Student: Which surface of the target, the addiction module toxin RelE, does this antibody Fv cover?

The target sequence is: MFVLKPTNQFDKDIKLMKKRSAKNINLIKDFLFKLEIDGVSGIDKKHRPHKLVGNYKDNWEAHIKPDLLIIWFEITEEKEIILLRVGTHSDLF

The starting design is: VH: QVQLVQSGAEVKKPGASVKVSCKAFGYTFTDSYIHWVRQAPGQGLEWVGWIKPDSGSTNYAQKFQGRVTMTRDTSISTAYMELSRLRSDDTAVYYCARVKKKGAYYDIWGQGTMVTVSS VL: DIQMTQSPSSVSASVGDRVTIACRASESIDDELNWYQQRPGKAPQLLIYAATSLHSGVPSRFSGSGSGTDFTLTINSLQPEDFATYYCQQYDEYPLTFGGGTKLEIK

Structure prediction before any mutation:
């Protein structure tokens, strides 16, 4: 089990998504439940989790939907996941 | 000008493989997705998959999983799609198309590559 | 998989006519739908994204409407260059899927 720790920006992303789509909020909740169990290893390959390029070790991106992305960071030794961002391509980039 | 230019038409026998190239011009190749979409003669459009040129990460439609491989060479701004164990119903025009990092639609398409599979 | 059903499969119309093309999703896709135009022998081109948003450079005679499962592309005052095949495409879930197309022919 991992401890999920949202950033302030992740919480803002969630607030925005709550205004837009109850469906997307439910999909995010389902994804986070599975992520909490085993981190990236618990994520169905259909979501295509992959590492981002850059300075961050274990910085991951996955597609909850084609245009619904989630970005997180795993601290595997600590069993912690830092939830960084969630939203559409337009929201995040 | 922004464009995608694909390799030329291919004729293959069943069981062979084909590799189609898609070279990007006029934009930063690593700032987008490249999707592959095919169209059988007289038919509609079918999504094959995508590649992210920056990371090389891919996503394939389940029907092509195990037969398709998408790669890229960022030094020449070129994406590739290889389809193996070809059969006659793989005969189609294969398009590459760009999805901008901020978008969710195909804003630029290649001209298409006809792949004909016949015995 | 989400199935996209277009109707009609073909339509004959005259220049100046108003044409509507329907697209139905097998389950709700909210507004996650694009419309493409394909002229004979050419690659498709984007018309409308997010069900209703007109792509840059697309004439205002094109419009999209709908959400959920039922979507419509409307062409007001048909022009000669509009005779093409039209495809809807959902991006709510993988695999991305297209409608079967609607061929618009000159009457």
């Amino acid at each position: 089990m991992f401890v999920l720790k949202p950033t302030n920006q992740f919480d803002k992303d969630i607030k925005l998504m709550k205004k837009r789509s109850a469906k997307n909020i439910n999909l995010i909740k389902d994804f986070l439940f599975k992520l909490e169990i085993d981190g990236v290893s618990g994520i169905d390959k259909k979501h295509r989790p992959h590492k981002l390029v850059g300075n961050y070790k274990d910085n991951w991106e996955a597609h909850i939907k084609p245009d619904l992305l989630i970005i997180w960071f795993e601290i595997t030794e600590e069993k912690e996941i830092i939830l960084l961002r969630v939203g559409t391509h337009s929201d995040l980039f | 000008q922004v464009q995608l230019v694909q390799s030329g038409a291919e004729v293959k026998k069943p069981g062979a493989s084909v590799k189609v190239s898609c070279k990007a011009f006029g934009y930063t190749f690593t700032d987008s997705y490249i999707h592959w979409v095919r169209q059988a003669p007289g038919q509609g459009l079918e999504w094959v998959g995508w590649i992210k040129p920056d990371s090389g990460s891919t996503n394939y439609a389940q029907k092509f999983q195990g037969r398709v491989t998408m790669t890229r060479d960022t030094s020449i701004s070129t994406a590739y799609m290889e389809l193996s164990r070809l059969r006659s119903d793989d005969t189609a025009v294969y398009y590459c198309a760009r999805v901008k990092k901020k978008g969710a639609y195909y804003d630029i398409w290649g001209q298409g590559t006809m792949v004909t599979v016949s015995s | 998989d989400i199935q996209m059903t277009q109707s009609p499969s073909s339509v004959s119309a005259s220049v100046g006519d108003r044409v509507t093309i329907a697209c139905r999703a097998s389950e709700s896709i909210d507004d996650e739908l694009n419309w493409y135009q394909q002229r004979p022998g050419k690659a498709p081109q984007l018309l409308i994204y997010a069900a209703t948003s007109l792509h840059s450079g697309v004439p205002s005679r094109f419009s999209g409407s709908g959400s959920g499962t039922d979507f419509t592309l409307t062409i007001n005052s048909l022009q000669p260059e509009d005779f093409a095949t039209y495809y809807c495409q959902q991006y709510d879930e993988y695999p991305l899927t297209f409608g079967g197309g609607t061929k618009l022919e000159i009457k």

Tutor: It covers a patch of loops and strands from Arg48 to Asp67, along with Lys23, His89 and Phe93. Binder residues carry HC or LC for the heavy or light chain, unlabelled residues are the target's, and numbering is sequential along each chain. All structures and outcomes are computed rather than measured, each effect coming from a comparison of predicted interfaces. Every candidate is built on the best design so far, the incumbent, and judged against it.

Student: LC Tyr94 hydrogen-bonds to target His63 and rests against both it and Pro66. Would the LC Y94L candidate be preferred over the incumbent?

Tutor: No, the incumbent is predicted to bind far better. The candidate has no reliable pose, so I can only infer that leucine cannot replace the broad ring.

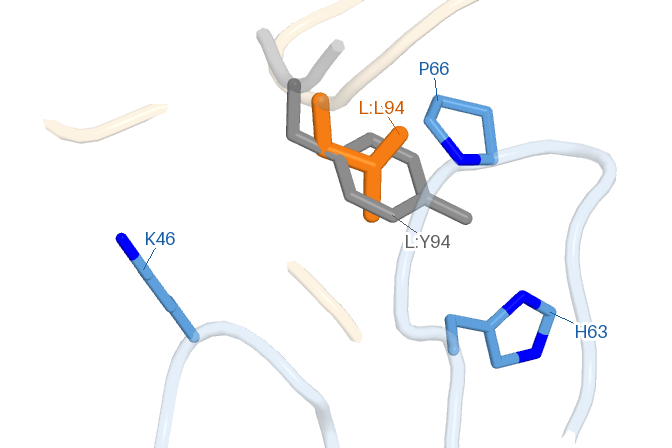
LC Y94L is overlaid on the earlier pose near target Lys46, His63 and Pro66, with the old side chain gray, the new one orange and target residues blue. These views use one predicted model apiece and draw its polar contacts as dashes; the text follows the consensus of the predictions, so the two can differ.

Student: The backbone of HC Thr58 hydrogen-bonds to Arg48, and LC Asp92 forms salt bridges with Lys23 and Lys65. Do HC T58S and LC D92T together make a weaker binder?

Tutor: Yes, a weaker one in the prediction, with no dependable placement. Losing the charge facing those lysines is the likelier cause, since serine retains the backbone, but neither substitution is isolated.

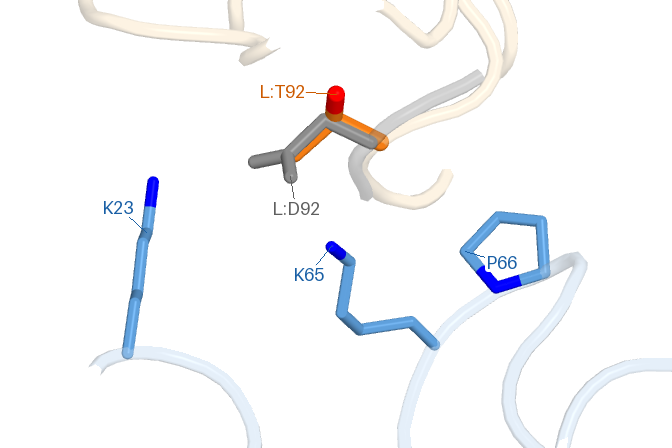
LC D92T is shown with target Lys23, Lys65 and Pro66.

Student: HC Lys102 lies against Phe93 and hydrogen-bonds to its backbone, while LC Tyr94 meets His63 and Pro66. Would you keep or drop HC K102H with LC Y94D?

Tutor: Drop it; predicted binding suffers greatly. No trustworthy pose emerges. Removing the LC Tyr94 ring again could be enough, though the histidine may contribute.

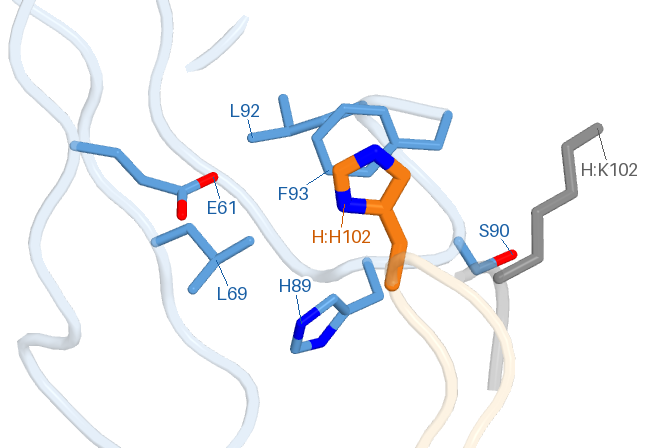
HC K102H is overlaid on the earlier pose near target His89, Ser90 and Phe93.

Student: LC Leu96 sits against Pro66. Is LC L96V deleterious?

Tutor: Yes, strongly deleterious to modelled binding. The pose is uncertain, but the shorter valine plausibly fails to reach the proline.

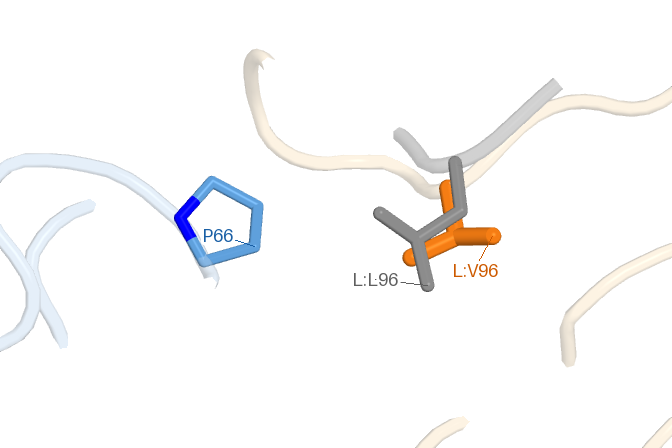
LC L96V is shown with target Pro66.

Student: HC Val99 has no consistent contact with the target. Does HC V99Q raise, lower or preserve binding?

Tutor: It raises predicted binding greatly, and this candidate becomes the incumbent. The glutamine only grazes His89. A longer, polar side chain may suit the histidine's surroundings, but so faint a contact does not explain so large a gain.

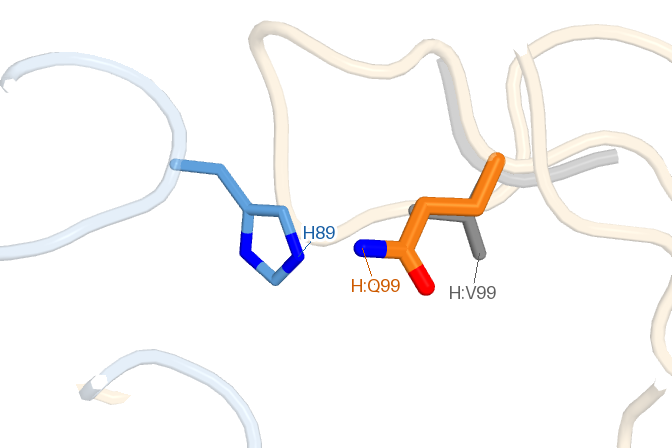
HC V99Q is shown with target His89.

Student: LC Asp92 pairs with Lys23 and Lys65; LC Tyr94 bonds to His63 and touches Pro66. Evaluate LC D92L with LC Y94F: better, worse or equivalent?

Tutor: A far worse binder, as computed. The leucine leans on Lys65, the phenylalanine meets His63 and Pro66, and LC Asp30 picks up a salt bridge to Lys23. These apparently cannot replace the original salt bridges and hydroxyl bond, though the two losses cannot be separated.

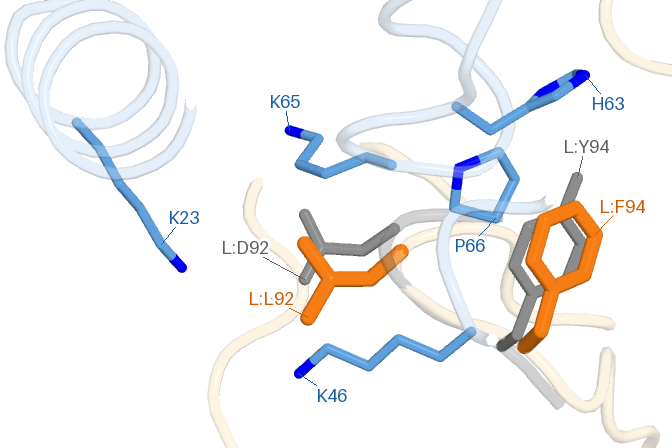
LC Y94F and LC D92L are shown with target Lys23, His63, Lys65 and Pro66.

Student: LC Tyr91 rests against Asp67. Would LC Y91F be preferred over the incumbent?

Tutor: No, the incumbent is expected to bind better. The new ring contacts Pro66 instead, suggesting that the hydroxyl helps seat tyrosine beside the polar aspartate.

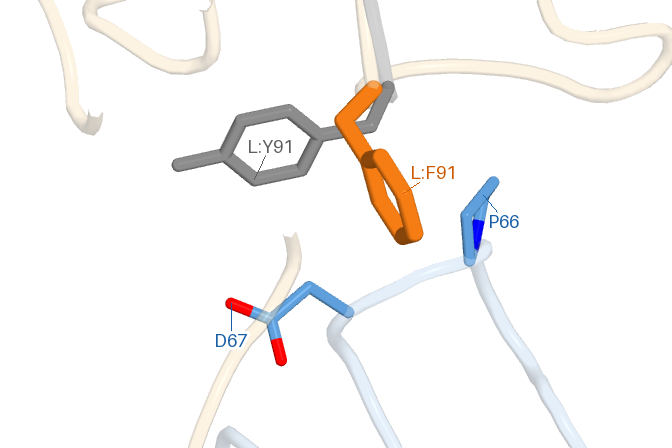
LC Y91F is shown with target Pro66 and Asp67.

Student: HC Tyr33 packs and hydrogen-bonds with His63 and His89. HC Lys52 does both with His50 and forms a salt bridge to Glu61. Do HC Y33T and HC K52E make a weaker binder?

Tutor: Yes, the pair is predicted to be weaker. The threonine loses steady contact, and the glutamate bonds to His50 and His63 but sits near the negative Glu61. HC Trp50 gains contact with Arg48, and HC Gln99 a bond to His89. The missing ring, charge repulsion or both probably outweigh those additions.

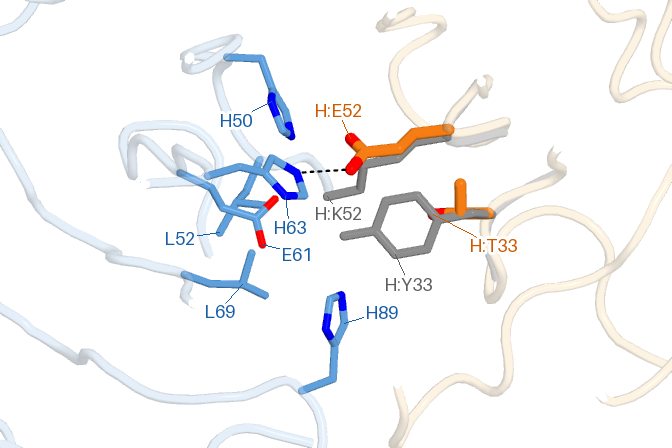
HC K52E and HC Y33T are shown with target His50, Glu61, His63 and His89.

Student: HC Trp50 presses against His63. Would you keep or drop HC W50M?

Tutor: Drop it; computed binding suffers badly. Methionine makes no lasting contact, and HC Tyr33 loses its bond to His63, although HC Lys52 now touches and bonds to that histidine. The large indole may both cover His63 and position its neighbours.

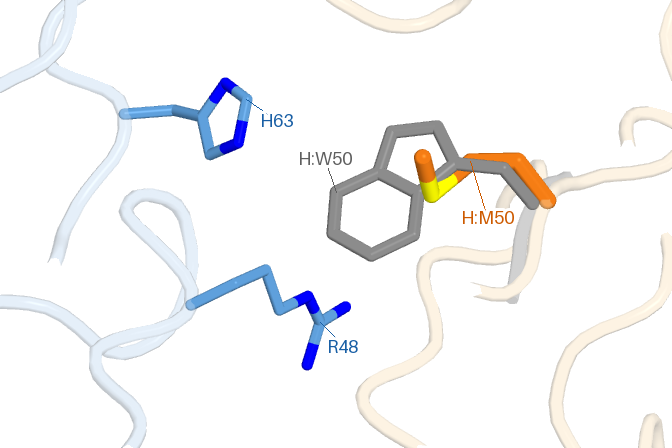
HC W50M is shown with target Arg48 and His63.

Student: Neither HC Lys100 nor LC Ser53 steadily touches the target. Is HC K100L with LC S53N deleterious?

Tutor: No, it is predicted to be about neutral, and the incumbent stays. The replacements also lack steady contacts, which probably explains the indifference.

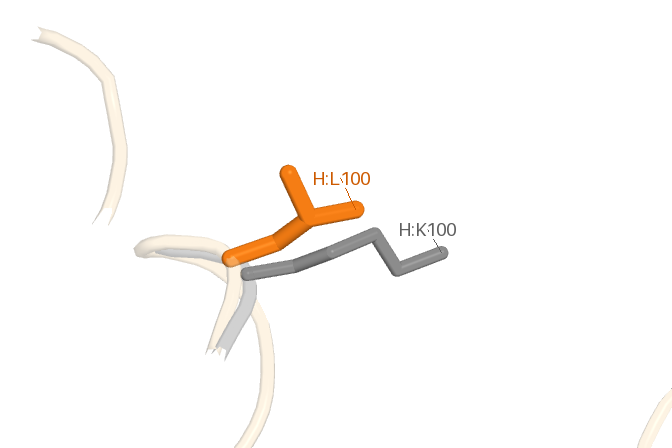
HC K100L is shown, with no target residue close enough to draw.

Student: HC Gln99 just brushes His89. Indicate whether HC Q99Y raises, lowers or preserves binding.

Tutor: It lowers modelled binding sharply. Tyrosine also only brushes His89, and LC Tyr94 gains packing against His63, so the contacts do not explain the drop. Perhaps the site accommodates a flexible amide better than a bulky ring or branched valine.

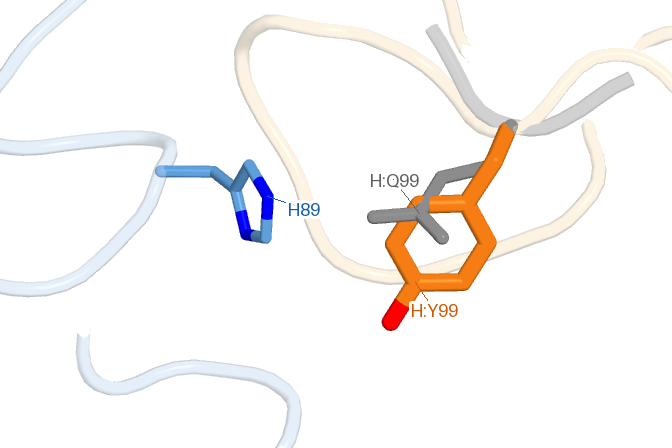
HC Q99Y is shown with target His89.

Student: HC Ser55 skims His50 and Lys51. LC Glu32 forms a salt bridge to Lys65 but lies near the like-charged Asp67. How does HC S55A with LC E32K rate: better, worse or equivalent?

Tutor: Worse, by prediction. The alanine skims Lys51 and Val53, and the lysine finds no stable partner. Hydrogen bonds appear from HC Gln99 to His89 and between the backbones of HC Lys102 and target Ser90. The lost Lys65 bridge may matter more than the relieved repulsion, though the alanine could share responsibility.

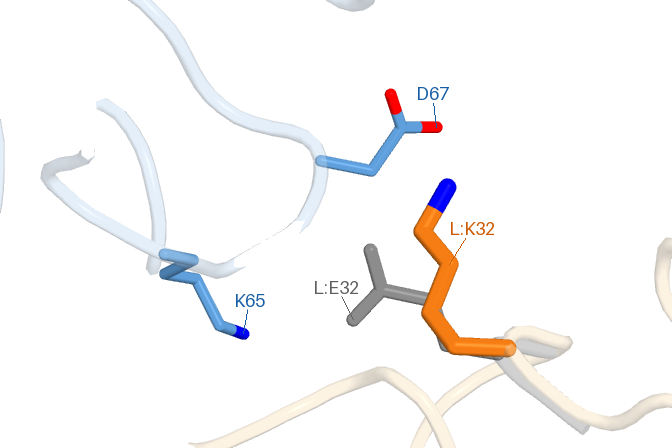
LC E32K is shown with target Lys65 and Asp67.

Student: HC Ser57 touches and hydrogen-bonds to His50, while LC Tyr94 bonds to His63 and rests on Pro66. Would HC S57V with LC Y94W be preferred over the incumbent?

Tutor: Yes, it is predicted to bind better, and both substitutions join HC V99Q in the incumbent. Valine lies against His50 without the hydrogen bond, the new tryptophan spans Arg48, His63 and Pro66, and HC Trp50 also reaches Arg48. Better packing may be responsible, but this candidate alone cannot say at which position.

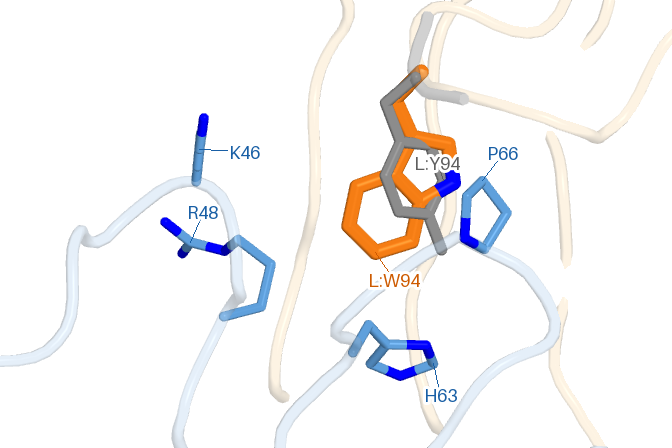
LC Y94W is shown with target Arg48, His63 and Pro66.

Student: With LC Trp94 covering Arg48, His63 and Pro66, does LC W94T make a weaker binder?

Tutor: Yes, a much weaker one is expected, and it has no convincing pose. As with leucine and aspartate, the likely problem is the absence of an aromatic ring.

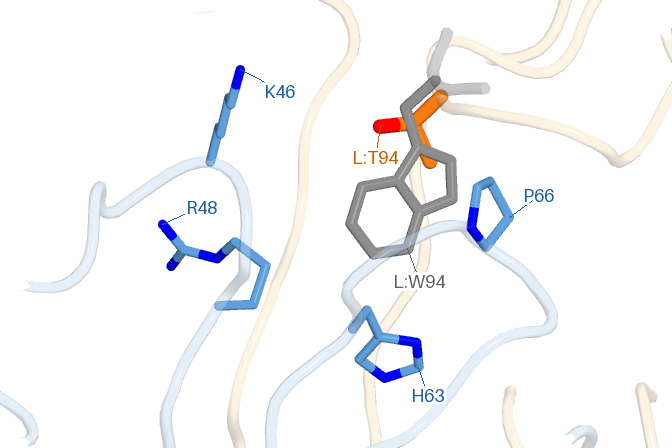
LC W94T is overlaid on the earlier pose near target Arg48, His63 and Pro66.

Student: Starting from those same tryptophan contacts, would you keep or drop LC W94Y?

Tutor: Either way; predicted binding hardly shifts, so the incumbent retains tryptophan. Tyrosine keeps only the Pro66 contact, HC Tyr33 loses its bond to His63, and HC Trp50 leaves Arg48. Those contacts seem dispensable here, which points to HC S57V as the main source of the earlier pair's gain.

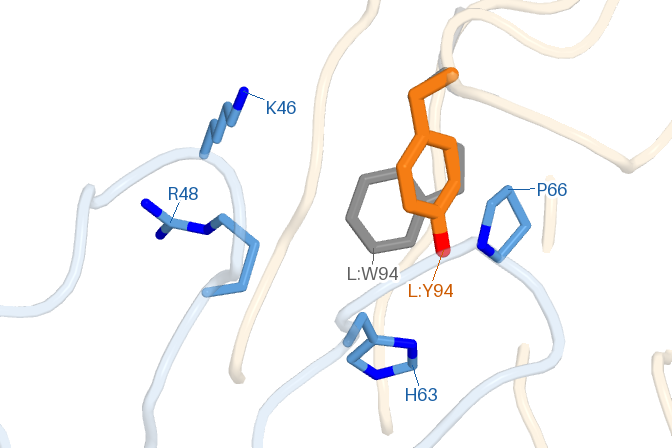
LC W94Y is shown with target Arg48, His63 and Pro66.

Student: LC Asp30 scarcely reaches Lys23, while LC Asp92 bridges to Lys23 and Lys65. Is LC D30W with LC D92Y deleterious?

Tutor: Yes, severely so in the prediction. Both rings lie against Lys23, and the tyrosine also hydrogen-bonds to it and touches Lys65. LC Glu32 is no longer close to Asp67. The lysines seem to favor negative charge over aromatic packing, although each substitution's share is unknown.

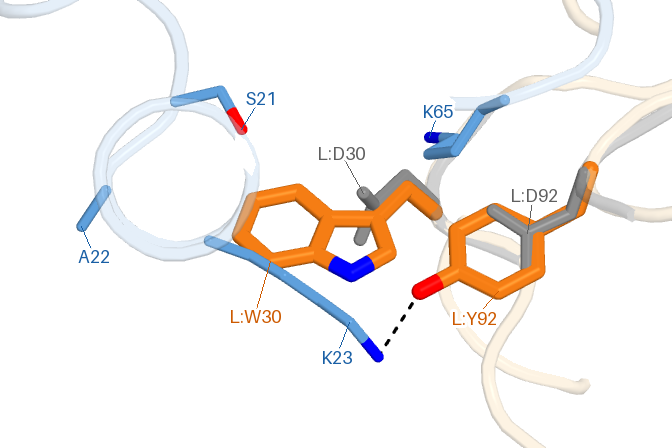
LC D92Y and LC D30W are shown with target Ser21, Ala22, Lys23 and Lys65.

Student: Which design is best overall?

Tutor: The one carrying HC V99Q, HC S57V and LC Y94W. Its interface is confidently modelled, and it is predicted to bind far better than the start.

Its sequence is: VH: QVQLVQSGAEVKKPGASVKVSCKAFGYTFTDSYIHWVRQAPGQGLEWVGWIKPDSGVTNYAQKFQGRVTMTRDTSISTAYMELSRLRSDDTAVYYCARQKKKGAYYDIWGQGTMVTVSS VL: DIQMTQSPSSVSASVGDRVTIACRASESIDDELNWYQQRPGKAPQLLIYAATSLHSGVPSRFSGSGSGTDFTLTINSLQPEDFATYYCQQYDEWPLTFGGGTKLEIK

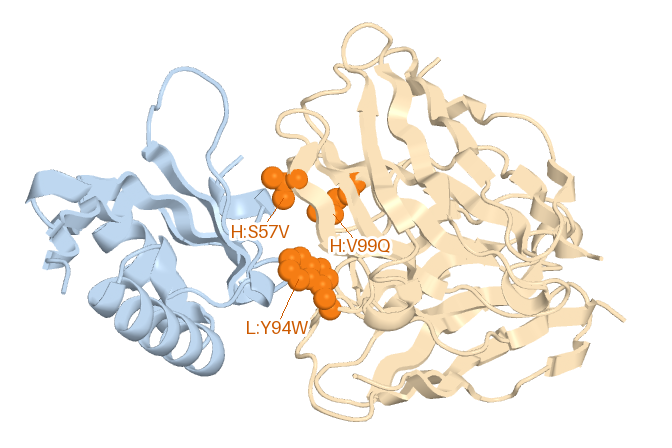
The whole final complex shows the target in pale blue and the binder in pale orange, with side chains that differ from the start as orange spheres.

Student: What does this target want from a binder?

Tutor: The predictions favor aromatic and hydrophobic cover around target His63, Pro66 and Asp67: HC Trp50, LC Tyr91, LC Leu96, and either tryptophan or tyrosine at LC 94. They also favor glutamine at HC 99 near His89, and probably valine at HC 57 against His50.

Around that core, they favor complementary charges, with LC Asp92 facing Lys23 and Lys65, LC Glu32 facing Lys65, and HC Lys52 facing Glu61. They also support keeping HC Tyr33 against His63 and His89. These last preferences are less certain because they rest on paired substitutions.

They argue against shrinking the core side chains, removing the hydroxyl of LC Tyr91, putting tyrosine at HC 99, or trading salt bridges for packing, even when new contacts appear in return.